Researcher: The target is a PEP-CTERM sorting domain-containing protein from Methylovulum, possibly just one domain of it.

Target sequence: MFKPFKTVYTASVFTALMLLTPSSQAADFNYTFGGTVDSGLLLNETFSGSFSYSDLLLTHSGDESINLSTLSFNFLSTPFGLGDADITATADFLDGAFLGVNFSVGGFDPAFALVSGYGIGLLEAAYFSYDTRSGDSGLGSISYQQSNSVDEPVSIALFGIGLAGLGLSRRRAKNGWDQ

Starting 64-residue minibinder: QRPLTDEEKKAFFAKPIQLNKLLRKLYILAVNGDDDFEEKIEEIEQQGYQIPEEVLQEFQQLRQ

Here is the predicted structure of the unmutated complex.
Amino acid sequence: MFKPFKTVYTASVFTALMLLTPSSQAADFNYTFGGTVDSGLLLNETFSGSFSYSDLLLTHSGDESINLSTLSFNFLSTPFGLGDADITATADFLDGAFLGVNFSVGGFDPAFALVSGYGIGLLEAAYFSYDTRSGDSGLGSISYQQSNSVDEPVSIALFGIGLAGLGLSRRRAKNGWDQ
Amino acid sequence: QRPLTDEEKKAFFAKPIQLNKLLRKLYILAVNGDDDFEEKIEEIEQQGYQIPEEVLQEFQQLRQ
């Protein structure tokens, strides 16, 4: 029974609840990704990037391809974006499980693609591939990480400042760091 | 060496992306033990795709 914790406690709960409620305004999920070429003449070259898509487009049922809202990709010190795509770039899902990104660029030597996977237990089947005009080709595995766990917008820094103030104090005291 | 035409660029990499979409359908048949699995393999190959041997082995293991 929380009645013994009266109006003051209830008011504090409302304030904390408002600070902790997830924002519903930003529906985009954000990911970062990267990897290393593991075959061909470009062995050990790295690639990396980030993308977003709208969760509002995802039904979580069946085979789905969701158009990317944003994409930034870097390979061989060269940046690429959605405007470089040969086909519509998508995030692919099977029953709501993320399978990777489809993104293809043929206007560069090497030409290259990110290719999404094909099964729920097989996200690791997603891959990077390149081909050069000279006939070299290679592959790379992709590692994807969601960069926002609560689909919060830019305002999460302001929201987190209040919580971080409490957390940083506890963290420093807990770690014995510069008290 | 010459620049690829726009049509050549699209054909060059659209094929791997499309293949993996087809493999996703094959995967579903494998997991469900669906009798159409072998027919789907033939259908994919008739479209001009090559299914990697290791993928076929993985999917066949899922059926049994």
């Amino acid at each position: 029974m929380f009645k013994p914790f009266k109006t003051v406690y209830t008011a504090s709960v409302f304030t904390a609840l408002m600070l902790l409620t997830p924002s519903s305004q930003a529906a985009d999920f954000n990911y970062t990704f990267g990897g290393t070429v593991d075959s061909g003449l470009l062995l050990n070259e790295t690639f990396s990037g980030s993308f977003s898509y709208s969760d509002l487009l995802l039904t979580h049922s069946g085979d789905e391809s969701i158009n990317l809202s944003t994409l930034s990709f870097n390979f061989l010190s060269t940046p690429f974006g959605l405007g470089d795509a040969d086909i519509t770039a998508t995030a692919d899902f099977l029953d709501g499980a993320f399978l990777g990104v489809n993104f293809s660029v043929g206007g560069f030597d090497p030409a290259f693609a990110l290719v999404s996977g094909y099964g729920i237990g097989l996200l690791e089947a997603a891959y990077f591939s390149y081909d050069t005009r000279s006939g070299d080709s290679g592959l790379g595995s992709i590692s994807y990480q969601q960069s926002n766990s609560v689909d919060e917008p830019v305002s999460i820094a302001l929201f987190g400042i209040g919580l971080a103030g409490l957390g940083l104090s506890r963290r420093r005291a807990k770690n014995g760091w510069d008290q | 060496q010459r620049p690829l035409t726009d049509e050549e660029k699209k054909a060059f990499f659209a094929k791997p992306i499309q293949l993996n979409k087809l493999l996703r359908k094959l995967y579903i048949l494998a997991v469900n033990g669906d009798d159409d699995f072998e027919e789907k393999i033939e259908e994919i190959e008739q479209q001009g795709y090559q299914i990697p041997e290791e993928v076929l082995q993985e999917f066949q293991q899922l059926r049994q």

Where is the site?

Modeller: On target strands carrying D63, D92, L94, V115 and Y127, and on nearby loops, including S116 to I120. Every structure and outcome here is computed, with no experimental check.

Researcher: Start with I17V/L23Y, in the binder's first helix. I17 rests against target I87, N102 and V115, and L23 against target Y118. Is the interaction likely to be reinforced?

Modeller: No, likely badly undermined. The variant has no reliable placement, and either change could be responsible.

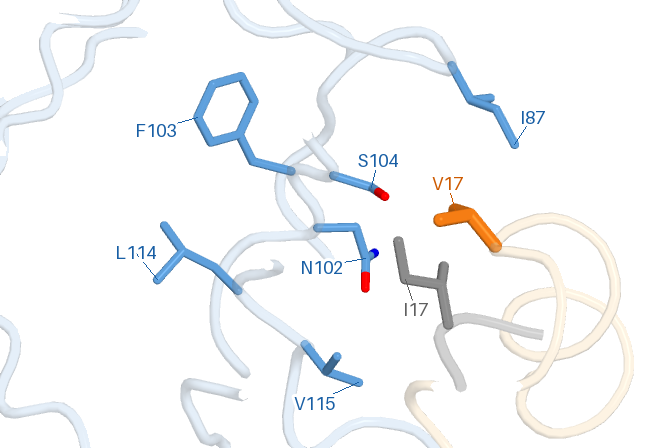
I17V near target I87, N102 and V115, with the old side chain gray, the new orange and target residues blue. These views use one predicted model apiece and draw its polar contacts as dashes; a bond that most other predictions lack is treated as absent in the text.

Researcher: Binder R24 forms salt bridges with target D63 and D92, hydrogen-bonds to S116 and the G117 backbone, and contacts L99 and Y118. Binder I28 meets target L94. Does R24F/I28E make predicted binding less effective?

Modeller: Yes, far less, with no dependable pose. Phenylalanine cannot replace those polar bonds, and glutamate puts charge beside a leucine; both may contribute.

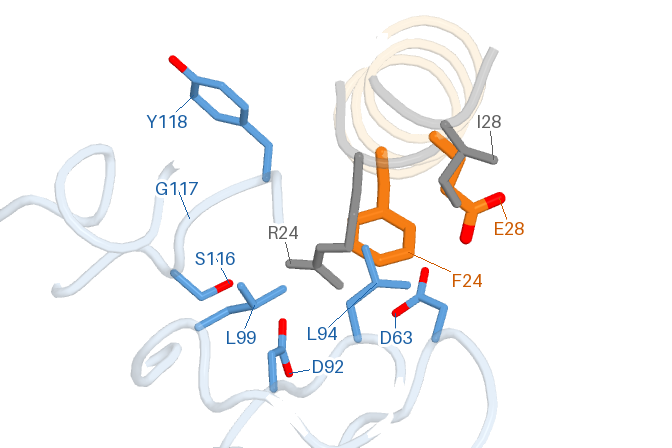
R24F/I28E laid onto the earlier pose, near target D63, D92 and L94.

Researcher: Would L23Y alone, at the contact with target Y118, hurt the modelled grip?

Modeller: Yes, severely; the binder finds no convincing position. This change suffices by itself, perhaps because a bulky ring fits poorly beside Y118.

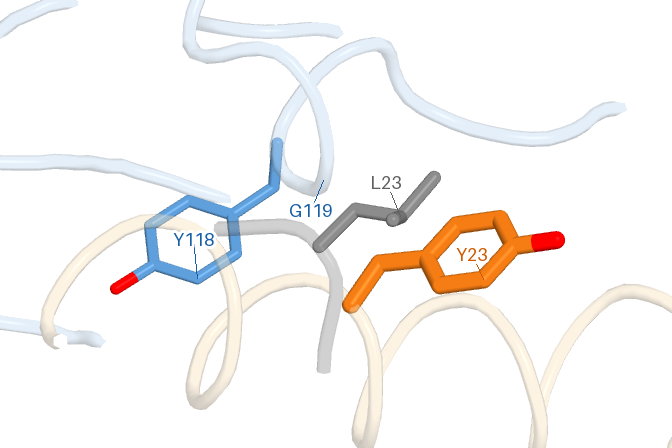
L23Y beside target Y118 and G119.

Researcher: I17Q/V55Y alters the contact with target I87, N102 and V115, plus a third-helix valine lying against target Y118. Is reinforcement likely?

Modeller: No, a large loss is predicted, and placement is uncertain. Glutamine may be too polar there, or tyrosine too large.

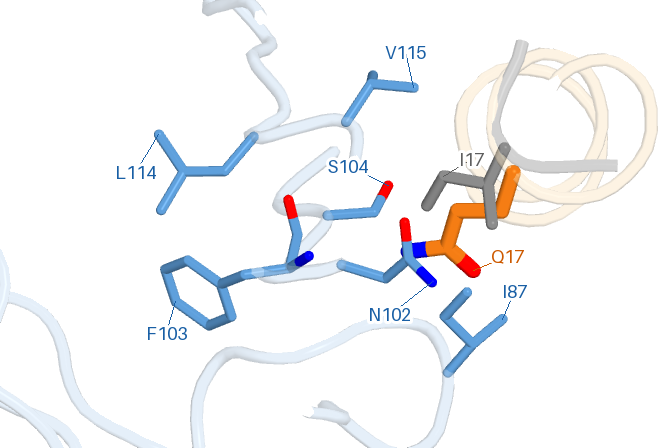
I17Q laid onto the earlier pose, near target I87, N102 and V115.

Researcher: R24Q/F59G changes the salt-bridging arginine and a third-helix phenylalanine that grazes target Y118. Is the binder expected to be less effective?

Modeller: Yes, much less, and no trustworthy pose emerges. Glutamine lacks the charge to pair with the aspartates, while glycine could destabilize the helix.

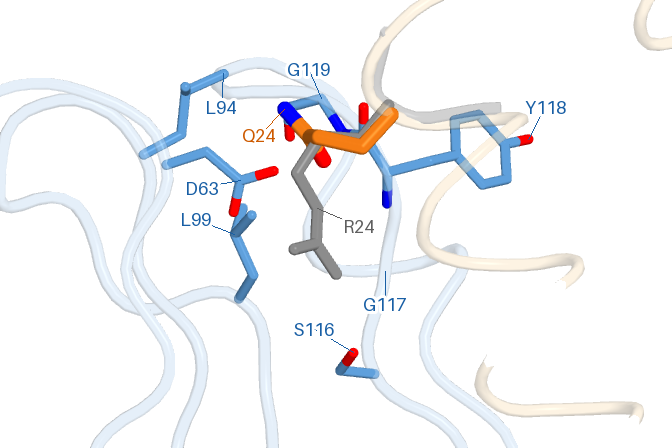
R24Q laid onto the earlier pose, near target D63, S116 and Y118.

Researcher: Binder R2, in a loop, just brushes target R133. Would R2T hurt the grip?

Modeller: No, it is predicted to improve it, so this becomes the working design. T2 still brushes R133, and binder Y27 gains a hydrogen bond to the target's I120 backbone. Less charge repulsion might help, but so faint a contact explains little.

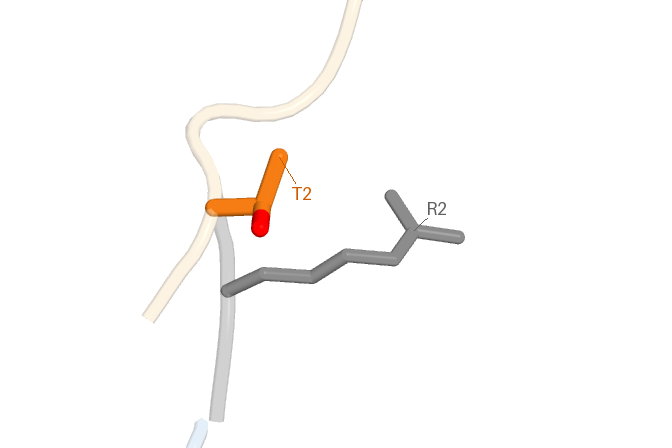
R2T with the old binder laid onto the new pose, and no target residue close enough to draw.

Researcher: L23F/P52L replaces the leucine against target Y118 and a loop proline with no steady contact. Is the interaction likely to strengthen?

Modeller: No, likely to weaken sharply, with no settled pose. That fits trouble with rings at 23, though losing the proline could also matter.

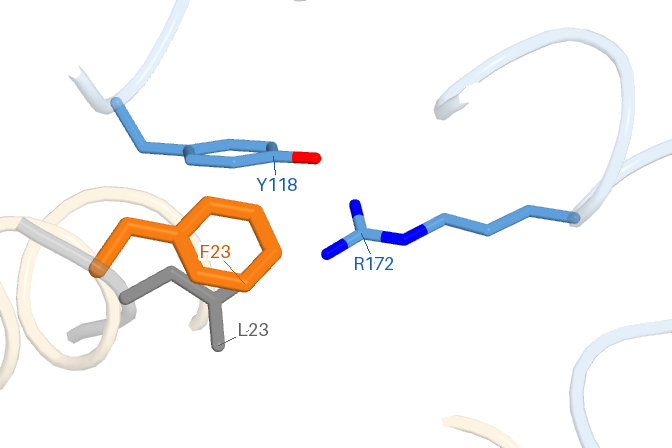
L23F laid onto the earlier pose, near target Y118 and R172.

Researcher: Binder K9, in a loop, lies against target G106, while third-helix L62 has no consistent contact. Does K9P/L62Y reduce predicted effectiveness?

Modeller: No, it raises it, and both changes join the working design. The pose shifts: P9 has no steady contact, Y62 lightly touches target L122, and binder K25 gains a salt bridge to target D63. Proline may stiffen the loop or tyrosine extend the interface; this step cannot separate them.

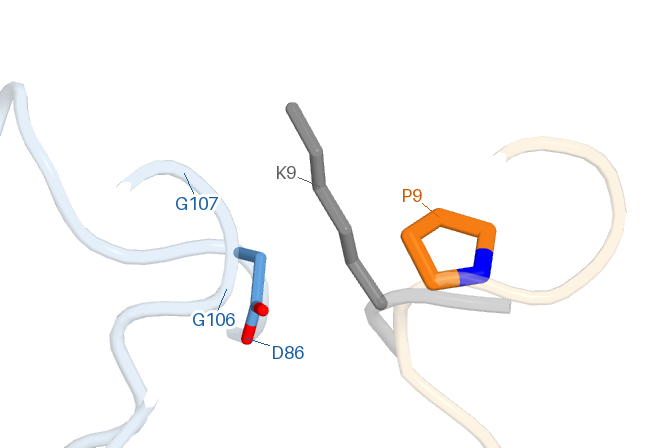
K9P near target D86, G106 and G107.

Researcher: Would K10R/L23F hurt? Binder K10, in the loop, skims target D86, and L23 meets target Y118.

Modeller: Yes, predicted binding falls steeply, without a credible pose. K10R preserves charge, so the recurring ring at 23 is the likelier suspect.

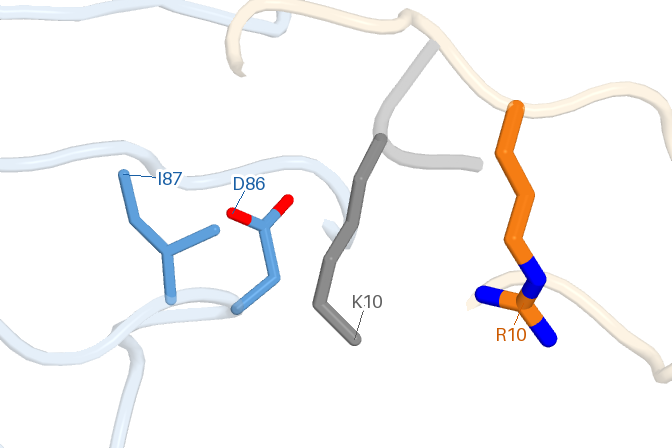
K10R laid onto the earlier pose, near target D86 and I87.

Researcher: First-helix K21 lightly touches target S65, D92 and N102, and third-helix E58 grazes target L122 and R170. Is K21I/E58D likely to reinforce the interaction?

Modeller: No, likely to undermine it greatly. The binder adopts a different pose, with I21 just reaching target Y118 and D58 lacking steady contact. These light polar contacts may help orient it, but the cause is unclear.

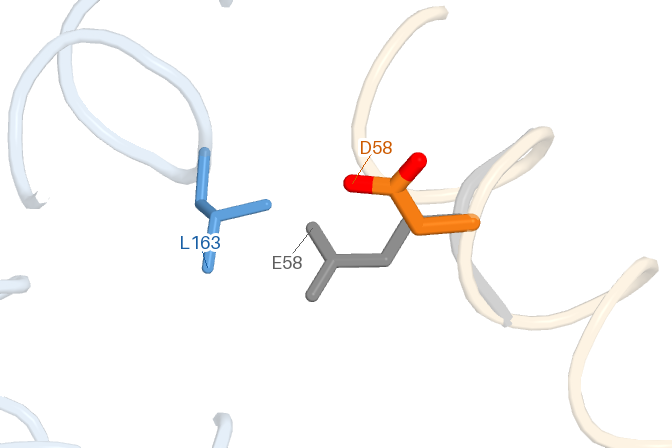
E58D with the old binder laid onto the new pose, near target L163.

Researcher: L4F/R24V changes a loop leucine without steady contact and the arginine bridging target D63 and D92. Less effective in the predictions?

Modeller: Yes, far less, with no reliable placement. Valine has neither arginine's reach nor its charge, although L4F may contribute.

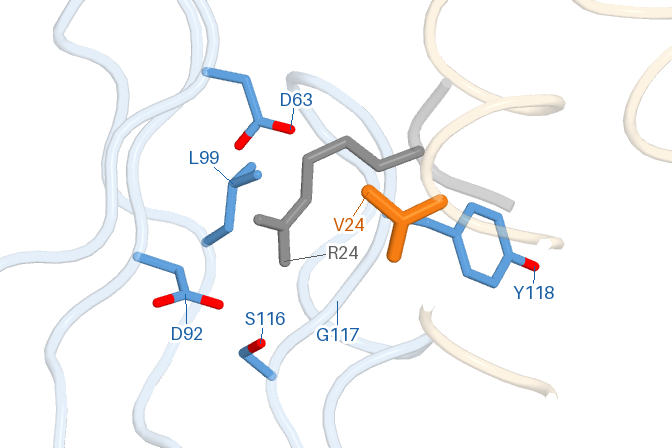
R24V laid onto the earlier pose, near target D63, D92 and Y118.

Researcher: Would K10L, replacing the lysine that skims target D86, hurt the grip?

Modeller: Yes, it is expected to weaken binding. The pose shifts, L10 grazes target G106, and binder I17 gains contact with target I87. Losing the charge near D86 may outweigh that gain.

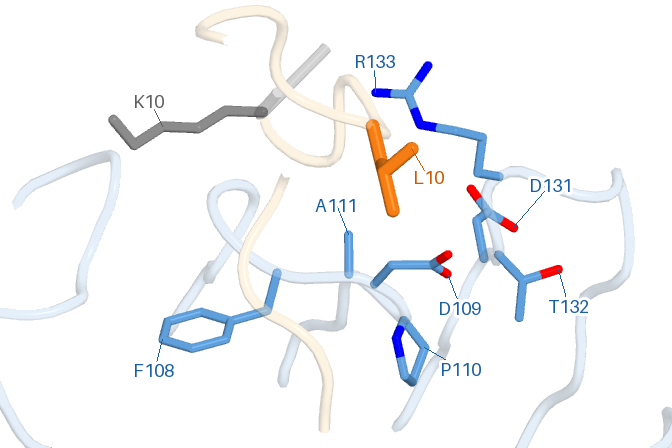
K10L with the old binder laid onto the new pose, near target F108, A111 and D131.

Researcher: Binder F13, in the loop, covers target A111 to A113 and S129 to D131. Is F13M likely to reinforce the interaction?

Modeller: No, likely to leave it about as is, so F13 stays. In a shifted pose, M13 keeps A111, F112, Y130 and D131. Binder Q1 picks up target L76 and T78, including a backbone hydrogen bond to T78. A flexible hydrophobic side chain seems adequate here, though those new contacts may compensate.

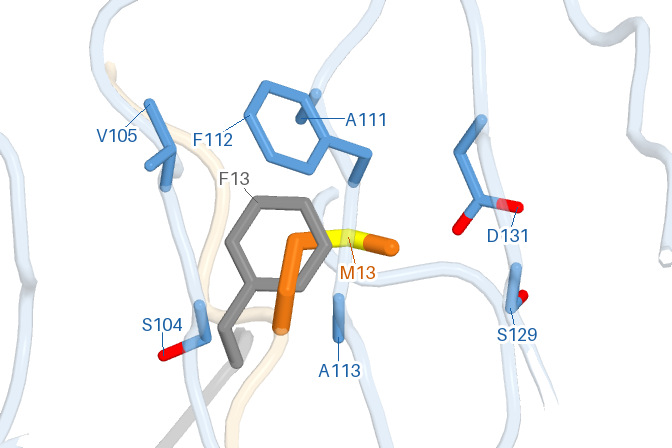
F13M near target A111, F112 and D131.

Researcher: First-helix P16 brushes target V115 and Y127, and binder Y62 brushes target L122. Does P16V/Y62E lower predicted effectiveness?

Modeller: Yes, it does. V16 keeps those light contacts and E62 meets target I120, but the pose shifts. Binder A14 and I17 gain target I87, and I28 gains D63, while I17 loses V115 and Y27 loses L94. That trade may be unfavorable, with neither change singled out.

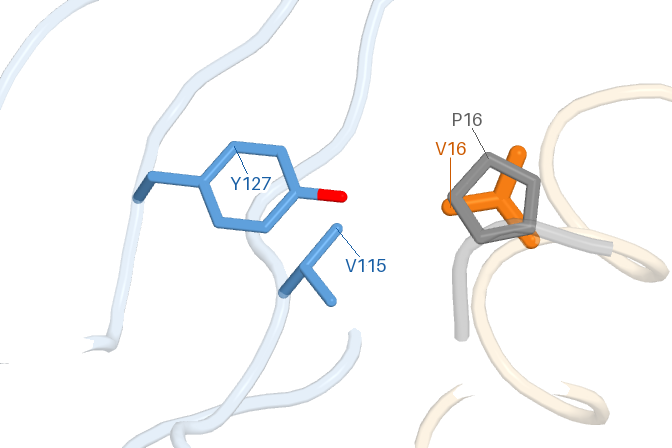
P16V beside target V115 and Y127.

Researcher: Binder T2 now has no steady contact. First-helix N20 sits against target V115 and hydrogen-bonds to the S116 and A125 backbones. Would T2R/N20Q hurt the grip?

Modeller: No, it is predicted to improve it, and both changes are kept. The restored R2 has no steady contact, while Q20 retains N20's interactions and adds target Y127. The longer amide is a plausible reason, though it is not tested alone.

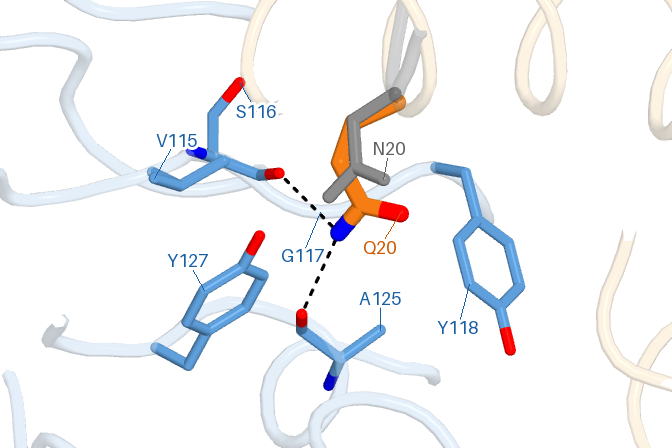
N20Q near target V115, S116, A125 and Y127.

Researcher: Which design is best overall?

Modeller: That one, carrying K9P/N20Q/L62Y relative to the start. Its predicted binding is far better, with a confidently modelled interface.

Final sequence: QRPLTDEEPKAFFAKPIQLQKLLRKLYILAVNGDDDFEEKIEEIEQQGYQIPEEVLQEFQQYRQ

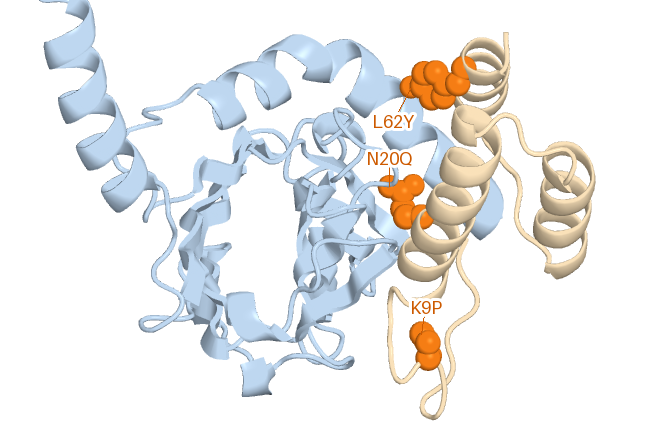
The final complex, target pale blue and binder pale orange, with side chains that differ from the start as orange spheres.

Researcher: What does this target want from a binder?

Modeller: The predictions favor a long, positive arginine at binder position 24, pairing with target D63 and D92, and an amide at 20 bonding to the S116 and A125 backbones, with glutamine also reaching Y127. Hydrophobic contacts surround them: binder I17 on target V115; L23, V55 and F59 on Y118; Y27 and I28 on L94; and Y27 and Y62 on L122. Binder F12 and F13 cover the patch around target A111, where methionine also serves at 13.

The predictions argue against leucine in place of K10 and aromatic rings at 23, most directly tyrosine. Replacing R24 or I17 also looks risky, although those changes always come paired with another.